Substitutions in a nanobody against molybdopterin converting factor subunit 1

The target is molybdopterin converting factor subunit 1 from an Oligoflexia bacterium.

Target sequence: MTQILKSIEVKYFAILREQANLSEERVEVAADCRTYGELYALLKEKHSFTLPLKMIQVAVDDRFASLDHEIRESARVVFIPPVAGG

Starting nanobody, numbered sequentially along the chain: QVQLQESGGGLVQAGGSLRLSCAASGGISSFFIMAWFRQAPGKAREFAAGILVELGVTDYEDSVKGRFTISRDNAKNTMYLQMNSLKPEDTAVYYCAAVRLSPVPQPNYEDAYDYWGKGTQVTVSS

In silico complex, binder last:
């Protein structure tokens, strides 16, 4: 039986962009990857990101989001690391 | 130190428009998120709109989405709220708020924000 995958577009900034060596990618994940926090954990392993989940902000489809929100098919996800204040 | 000062409030007829401004004395570029909250008479202060200052990502409470637009101008050290198609239900004191440190797990709640203006009254008559 064909496993159902979610297709997610992910954008990276700052140290995440540097560590991934790309600014954005399309990612397919299994349905048991349920939340944006779980998505970050997979991508952290893939790209060897150094920042732990607790330091990451997420936005989805041009709205503020939570790492514990459920992944939507075709979501446009932005992972935002800490940025230097002024 | 840093002070937020709202302006642009006033009395307007339903269907009208107002633009609120929030000037930051130290500039806005050091803030991670800036937001507008509003407090209607007898109600809790509630999130209306917010912006990630550097990236420009915005969010809106559902009751204002499509009518309100948050923006910022780093050169003028100012955040704006353009309010169109105003309704009597939009009557409230509007507060500018900001926070420097990321991440902000719940940016829709007032306790996420460290800096607050004193508020500007918006009154929409029917």
């Amino acid at each position: 039986m064909t496993q159902i995958l979610k297709s997610i577009e992910v954008k990276y900034f700052a140290i995440l962009r540097e560590q991934a060596n790309l600014s954005e990618e399309r990612v397919e994940v299994a349905a048991d990857c349920r939340t944006y926090g779980e998505l970050y954990a997979l991508l952290k392993e893939k790209h060897s990101f150094t920042l732990p989940l607790k330091m990451i902000q997420v936005a989805v489809d041009d709205r503020f989001a939570s790492l514990d929100h459920e992944i939507r098919e075709s979501a446009r996800v932005v992972f935002i690391p800490p940025v230097a204040g002024g | 130190q840093v002070q937020l000062q709202e302006s642009g409030g006033g009395l307007v007829q339903a269907g009208g428009s107002l633009r609120l401004s929030c000037a930051a004395s130290g500039g806005i570029s050091s803030f991670f998120i800036m937001a507008w909250f509003r407090q209607a008479p007898g109600k809790a202060r509630e999130f209306a709109a917010g912006i990630l200052v550097e990236l420009g990502v915005t969010d809106y409470e559902d009751s204002v989405k499509g009518r309100f637009t948050i923006s910022r101008d780093n050169a003028k050290n100012t955040m704006y709220l353009q309010m169109n198609s105003l309704k009597p239900e939009d009557t409230a004191v509007y507060y500018c708020a900001a926070v420097r440190l990321s991440p902000v797990p719940q940016p829709n709640y007032e306790d996420a924000y460290d800096y607050w203006g004193k508020g500007t009254q918006v009154t929409v008559s029917s």

Every structure here is a prediction, and every binding outcome is inferred from those structures without measurement.

1. The first mutant combines P103Q and V104G in the nanobody's CDR3. Pro103 packs against the target's Met55 and Gln57, and the backbone of Val104 hydrogen-bonds to that same glutamine. The result is a predicted loss, and the starting sequence remains the working design. The mutant has no reliable pose. Both substitutions free the backbone and may loosen the loop, but their effects cannot be separated.

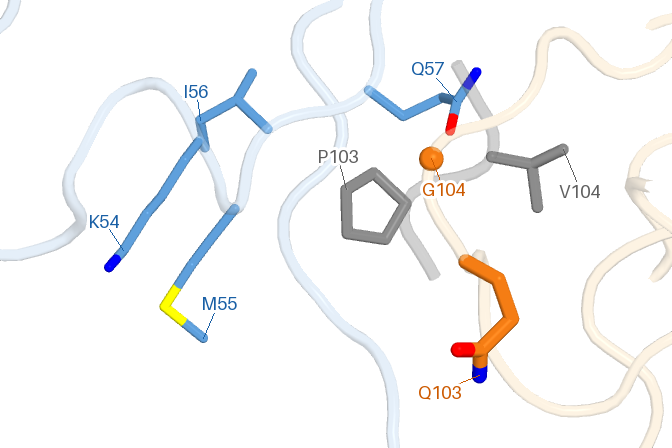
P103Q and V104G are overlaid on the earlier pose near target Met55 and Gln57, with old side chains gray, new ones orange and target residues blue. Each close-up shows one of several predicted models, with close polar atoms joined by dashes; the text counts only contacts that most of the models share.

2. G50F places an aromatic ring in CDR2, where Gly50 only grazes the target's Phe64. A loss is predicted, so glycine stays. No dependable complex emerges; there may simply be too little room for a ring at this position.

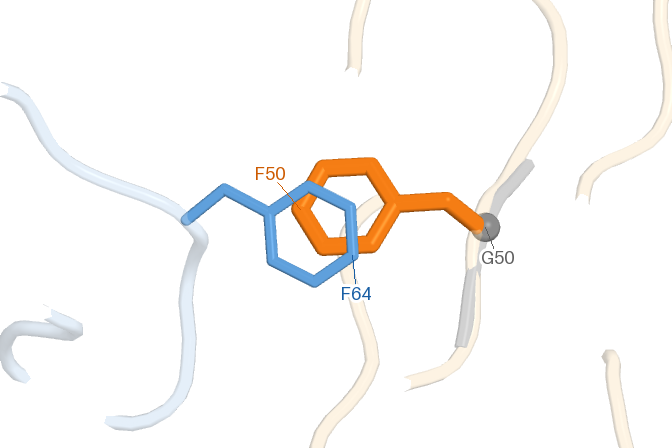
G50F is overlaid on the earlier pose beside target Phe64.

3. L52R and P103E put charges in CDR2 and CDR3. Leu52 lies against the target's Phe64, and Pro103 against its Met55 and Gln57. The pair brings a predicted loss and is dropped. The binding mode becomes uncertain, plausibly because charged groups are costly to bury where nonpolar side chains had packed.

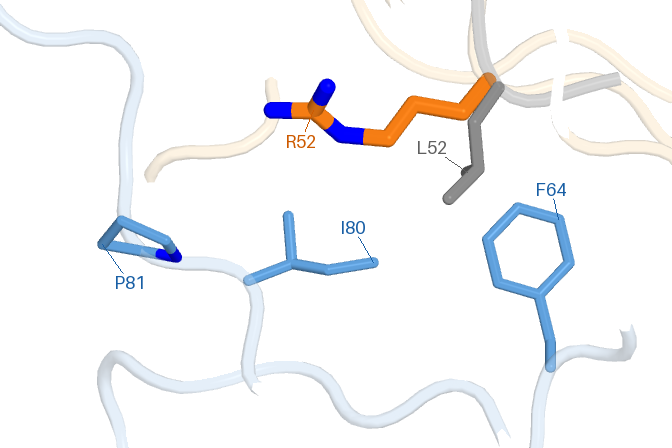
L52R is shown with target Phe64, Ile80 and Pro81.

4. V57G and T58S shorten neighboring CDR2 residues. Val57 lightly touches the target's Ala59 and Phe64, while Thr58 brushes its Asp62 and Arg63. This mutant is also a predicted loss, and it cannot be placed on the target with confidence. Both original residues are beta-branched and favor an extended backbone, so they may matter for shape despite their slight contacts.

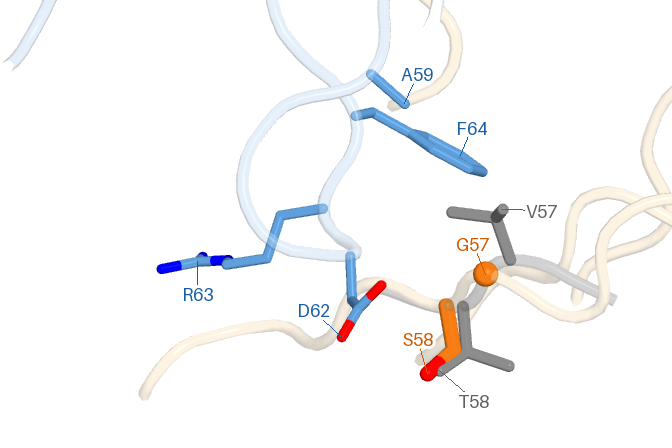
V57G and T58S are shown with target Ala59, Asp62, Arg63 and Phe64.

5. E54D and D59H alter the acidic residues of CDR2. Glu54 just reaches the target's Val83; Asp59 packs against its Arg63 and Phe64 and forms a salt bridge with the arginine. The prediction is a loss, and neither substitution is kept. The pose is unresolved. Removing the salt bridge could hurt in this arrangement, though shortening Glu54 may contribute.

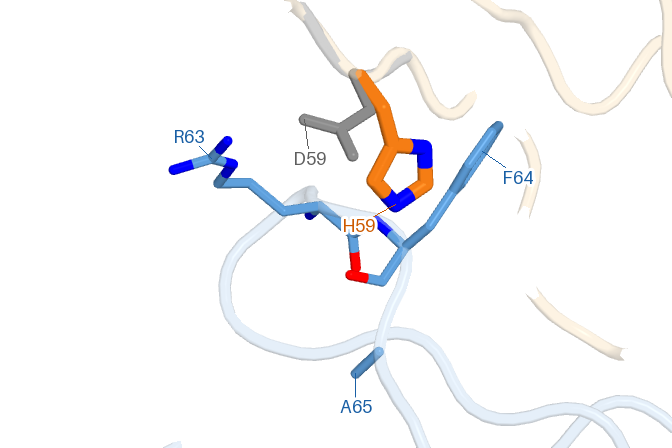
D59H is overlaid on the earlier pose near target Arg63, Phe64 and Ala65.

6. L52R returns, now with V104A. The original Leu52 contacts the target's Phe64, and Val104 makes a backbone hydrogen bond to its Gln57. Again the outcome is a predicted loss with no trustworthy pose. Arginine's charge may be unsuited to the aromatic surface, but it has not been tested alone.

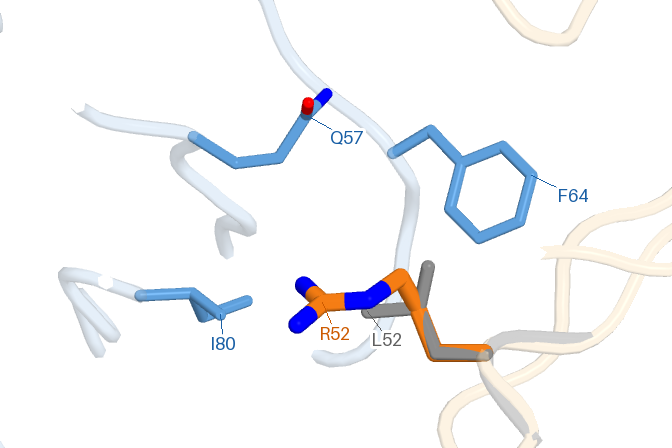
L52R is overlaid on the earlier pose near target Gln57, Phe64 and Ile80.

7. T58I exchanges a hydroxyl for hydrocarbon at a CDR2 position that barely meets the target's Asp62 and Arg63. Predicted binding is essentially unchanged, and threonine is retained. Ile58 makes the same glancing contacts, while the nanobody's Ser30 loses touch with target Gly85. The hydroxyl seems dispensable here when beta-branching is preserved.

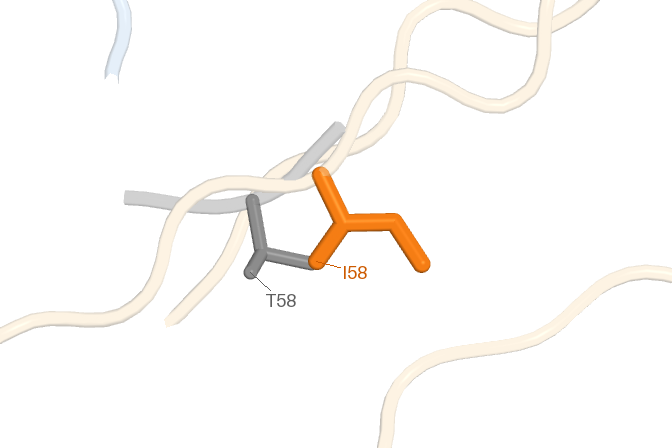
T58I is shown with no target residue close enough to draw.

8. V57Y and V104Y introduce large rings into CDR2 and CDR3. Val57 skims the target's Ala59 and Phe64, and Val104 bonds through its backbone to the target's Gln57. Together they give a predicted loss, and both valines stay. No convincing pose is found. Crowding or altered loop shape at either site could be responsible.

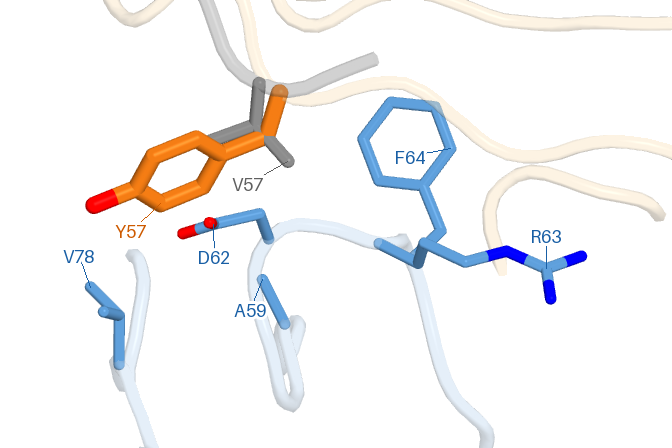
V57Y is shown with target Ala59, Asp62, Arg63, Phe64 and Val78.

9. L101R replaces a CDR3 leucine that has no stable contact with the target. It yields a predicted gain, and the mutant becomes the working design. Arg101 makes no stable contact either, and the backbone hydrogen bond from the nanobody's framework Tyr60 to target Arg63 disappears. The contacts do not explain the gain.

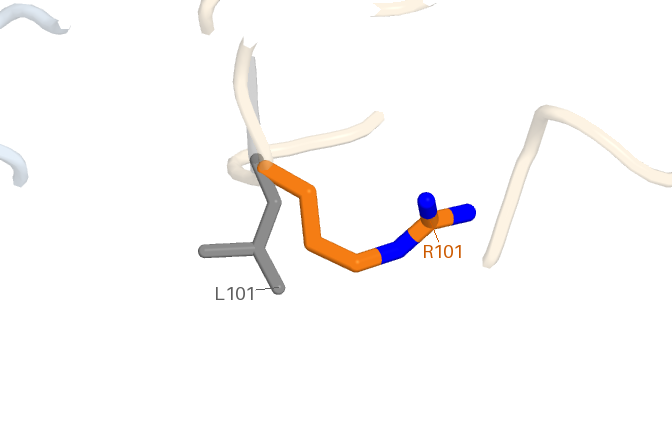
L101R is shown with no target residue within drawing range.

10. D59P and P107K change residues in CDR2 and CDR3 that both rest on the target's Phe64; Asp59 also packs and pairs with its Arg63. A large predicted loss rules the mutant out, and its position on the target is uncertain. Pro59 removes a charge and a backbone NH, while Lys107 replaces a rigid nonpolar ring with a flexible cation. Either could disrupt the packing around target Phe64.

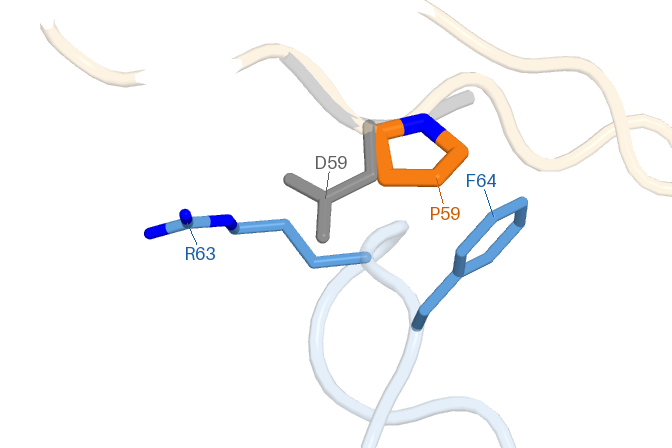
D59P is overlaid on the earlier pose near target Arg63 and Phe64.

11. V104G is now tested alone, at the CDR3 residue whose backbone bonds to the target's Gln57. It produces a predicted loss, so valine remains. No pose is well supported. Glycine could in principle make the same hydrogen bond, which suggests that valine helps by restraining the loop.

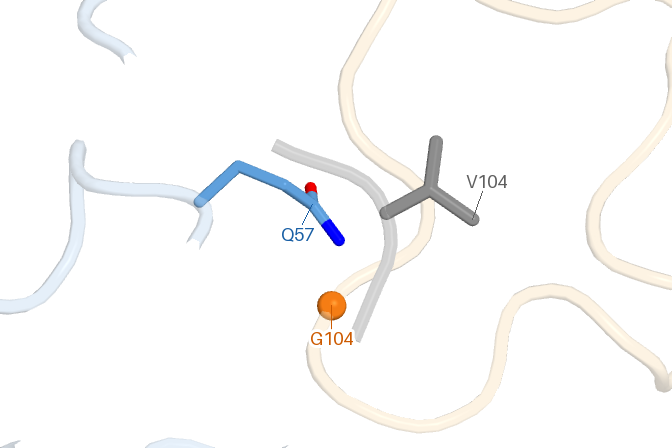
V104G is overlaid on the earlier pose beside target Gln57.

12. L52F enlarges the CDR2 side chain that packs against the target's Phe64. There is no appreciable predicted change, and the working design keeps leucine. Phe52 reaches the target's Gln57 and Ile80 as well as Phe64. The site appears to tolerate a larger hydrophobic group without rewarding the extra contact.

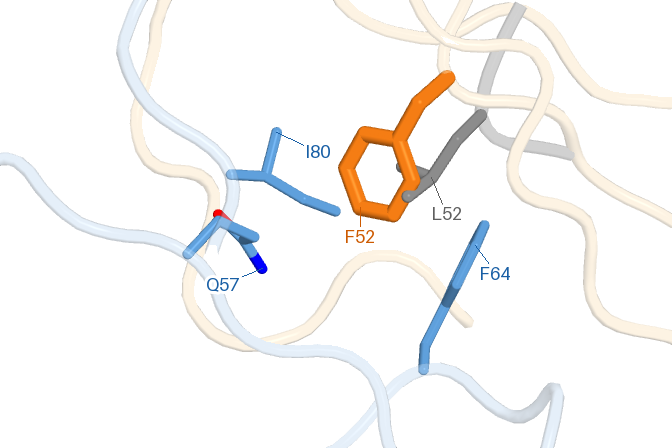
L52F is shown with target Gln57, Phe64 and Ile80.

13. L52I and Q106G pair a change of branching in CDR2 with the removal of a CDR3 side chain. Leu52 touches the target's Phe64, whereas Gln106 has no lasting contact. The combination is a predicted gain, and both substitutions are carried forward. The nanobody shifts: Ile52 packs against target Phe64 and Ile80, and Gly106 still has no steady partner. The nanobody's Phe32 picks up target Phe13, its Leu55 reaches Lys11, and its Glu54 forms a salt bridge with Arg17. In exchange, its Phe32 leaves target Gln57, its Ile33 leaves Phe64, and its Asp59 no longer bridges to Arg63. The new seating probably accounts for the gain, but neither substitution can be credited alone.

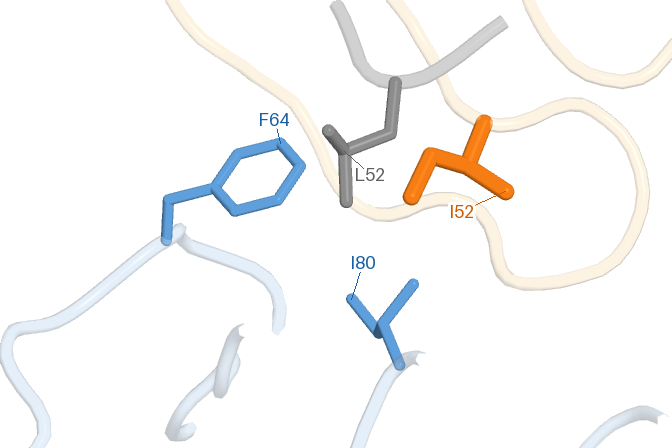
L52I is shown with target Phe64 and Ile80.

14. D59K reverses the charge of a CDR2 residue that now packs only against the target's Phe64. A predicted gain follows, and lysine enters the working design. Lys59 keeps that contact, and the nanobody's Thr58 gains a hydrogen bond to the backbone of target Asp62. With the salt bridge already gone, an acid is apparently no longer needed, and the benefit may come from a small adjustment of the neighboring chain.

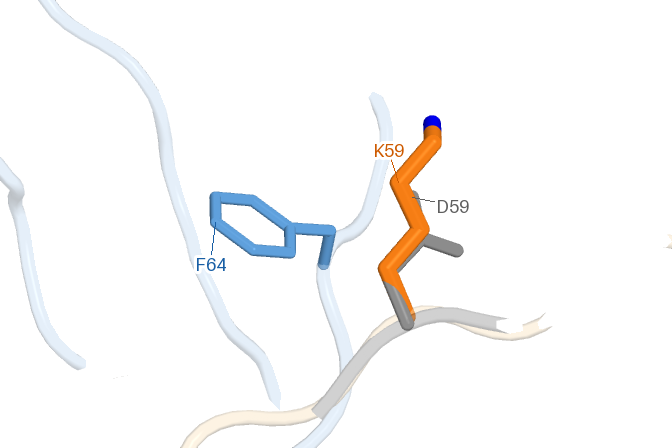
D59K is shown beside target Phe64.

15. S102Y replaces a CDR3 serine that hydrogen-bonds to the backbone of the target's Val83 through both its own backbone and its hydroxyl. The predicted loss is large, and serine stays. Tyr102 keeps the backbone bond, hydrogen-bonds to target Gln57 and packs against Gln57, Ile80, Pro82 and Val83; the nanobody's Pro107 also gains contact with target Phe64. These additions do not explain the loss. The short hydroxyl's bond is gone, however, and the ring may be too bulky for this close backbone pairing.

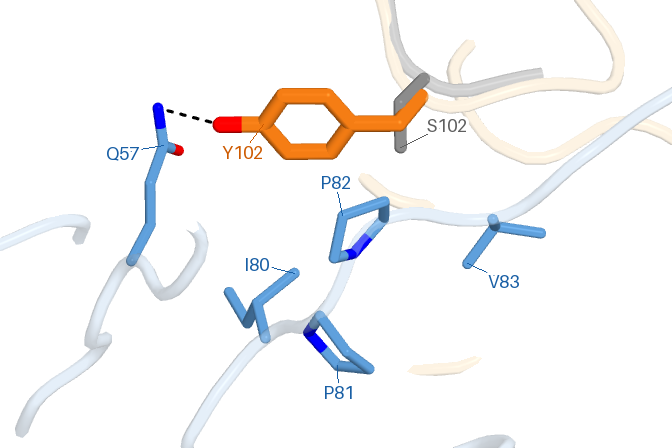
S102Y is shown with target Gln57, Ile80, Pro81, Pro82 and Val83.

16. K59I puts a branched hydrophobic residue where Lys59 lies against the target's Phe64. It leads to a large predicted loss, and lysine is kept. The pose moves, with Ile59 packing against target Asp62, Arg63 and Phe64. The nanobody's Phe32 gains target Ile80, its framework Phe47 meets Phe64, and its Tyr60 pairs with the backbone of Asp62. But its Glu54 loses both target Phe13 and the Arg17 salt bridge, and its Leu55 loses Val78. Isoleucine seems to draw the nanobody toward one edge of the site at the expense of more valuable contacts.

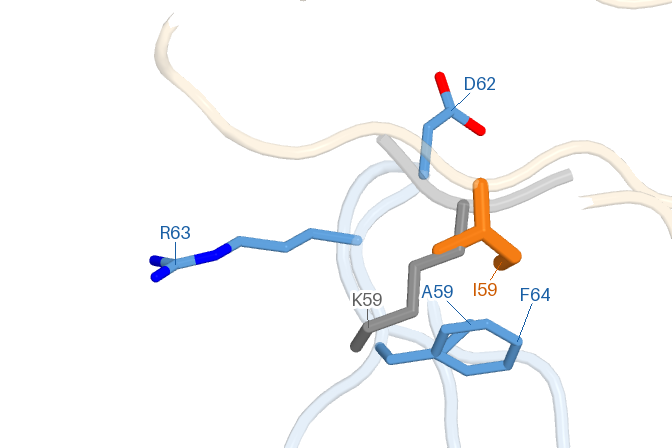
K59I is shown near target Ala59, Asp62, Arg63 and Phe64, with the old nanobody overlaid on the new pose.

17. S102Y is combined with E110L, also in CDR3. Ser102 bonds to the backbone of the target's Val83, while Glu110 has no consistent contact. The mutant is set aside after a large predicted loss, with no credible pose. S102Y alone was already very costly, so little can be concluded about Leu110.

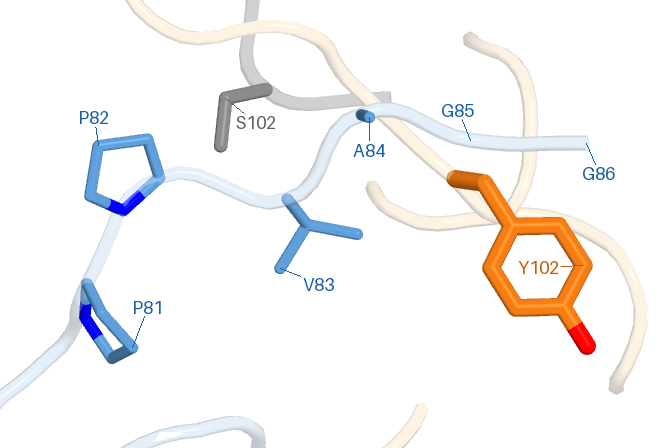
S102Y is overlaid on the earlier pose near target Pro81 through Gly86.

18. V104G is revisited in the current working design, where Val104 no longer has a steady target contact. The outcome is still a predicted loss, and valine is retained. Gly104 has no steady contact either, although the nanobody's Ser102 gains packing against target Pro82 and Val83. A loss without a direct contact supports the inference that valine shapes CDR3.

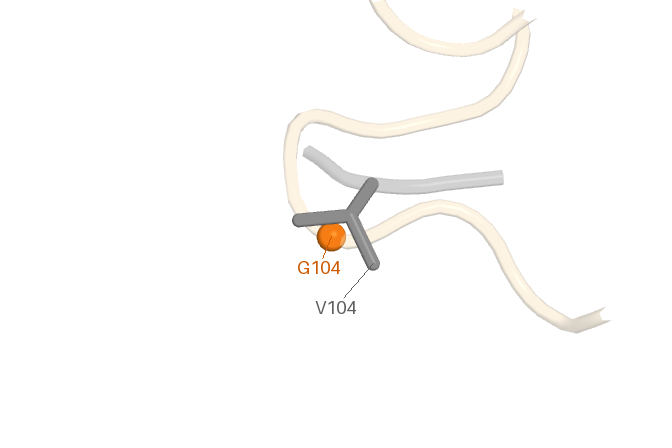
V104G is shown with no target residue near enough to draw.

19. K59D restores the original CDR2 aspartate, and R101Y puts a ring in CDR3. Lys59 contacts the target's Phe64, and Arg101 by now contacts its Ala84. The pair gives a predicted gain and is adopted. Asp59 still packs against target Phe64, while Tyr101 extends across target Val83, Ala84 and Gly85. The nanobody's Pro105 gains target Gln57 and Ile80, and its Phe32 gains Ile80, although its Ser102 loses the side-chain bond to target Val83. A flat ring plausibly suits this stretch of small, uncharged residues, but the two substitutions are not separated.

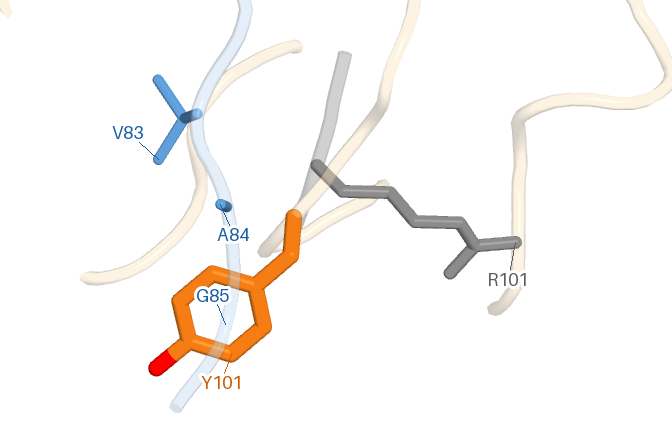
R101Y is shown with target Val83, Ala84 and Gly85.

Mutant 19 is the best design overall, with a confidently modelled interface and a large predicted gain over the start. Its net substitutions are L52I, L101Y and Q106G.

Final nanobody: QVQLQESGGGLVQAGGSLRLSCAASGGISSFFIMAWFRQAPGKAREFAAGIIVELGVTDYEDSVKGRFTISRDNAKNTMYLQMNSLKPEDTAVYYCAAVRYSPVPGPNYEDAYDYWGKGTQVTVSS

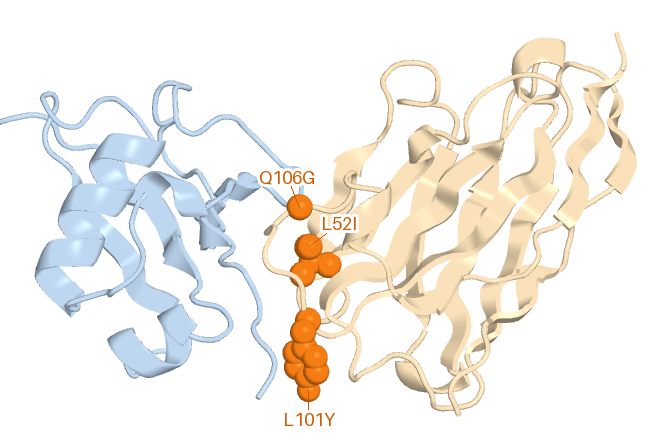
The final complex is shown with the target pale blue, the nanobody pale orange and the side chains that differ from the start as orange spheres.

The predictions favor a nanobody that covers the target's hydrophobic surface around Phe13, Phe64 and Ile80. An aromatic Phe32 in CDR1 lies against target Phe13, Ile80 and Val83. In CDR2, aliphatic side chains do much of the work: Ile52 meets target Phe13 and Phe64, Leu55 spans target Lys11, Phe13, Val78 and Ile80, and Val57 covers target Ala59, Asp62 and Phe64. The acidic Glu54 pairs with target Arg17, and the backbone of Thr58 bonds to that of target Asp62 and Phe64. Position 59 of the nanobody appears to accept either aspartate or lysine, depending on context.

In CDR3, the predictions favor covering the target's C-terminal tail, with a ring at 101 over Val83 to Gly85 and a small serine at 102 pairing with the Val83 backbone. Pro105 packs against target Gln57 and Ile80 to Pro82, Pro107 rests on target Phe64, and Val104 probably holds the loop in shape.

They disfavor phenylalanine at nanobody position 50, tyrosine at 102, isoleucine at 59 and glycine at 104. Arginine at 52, proline at 59 and replacements of Val57, Pro103 or Pro107 also warrant caution, though these are tested only in pairs. Additional contacts appear worthwhile only when they preserve loop shape and the seating of the whole nanobody.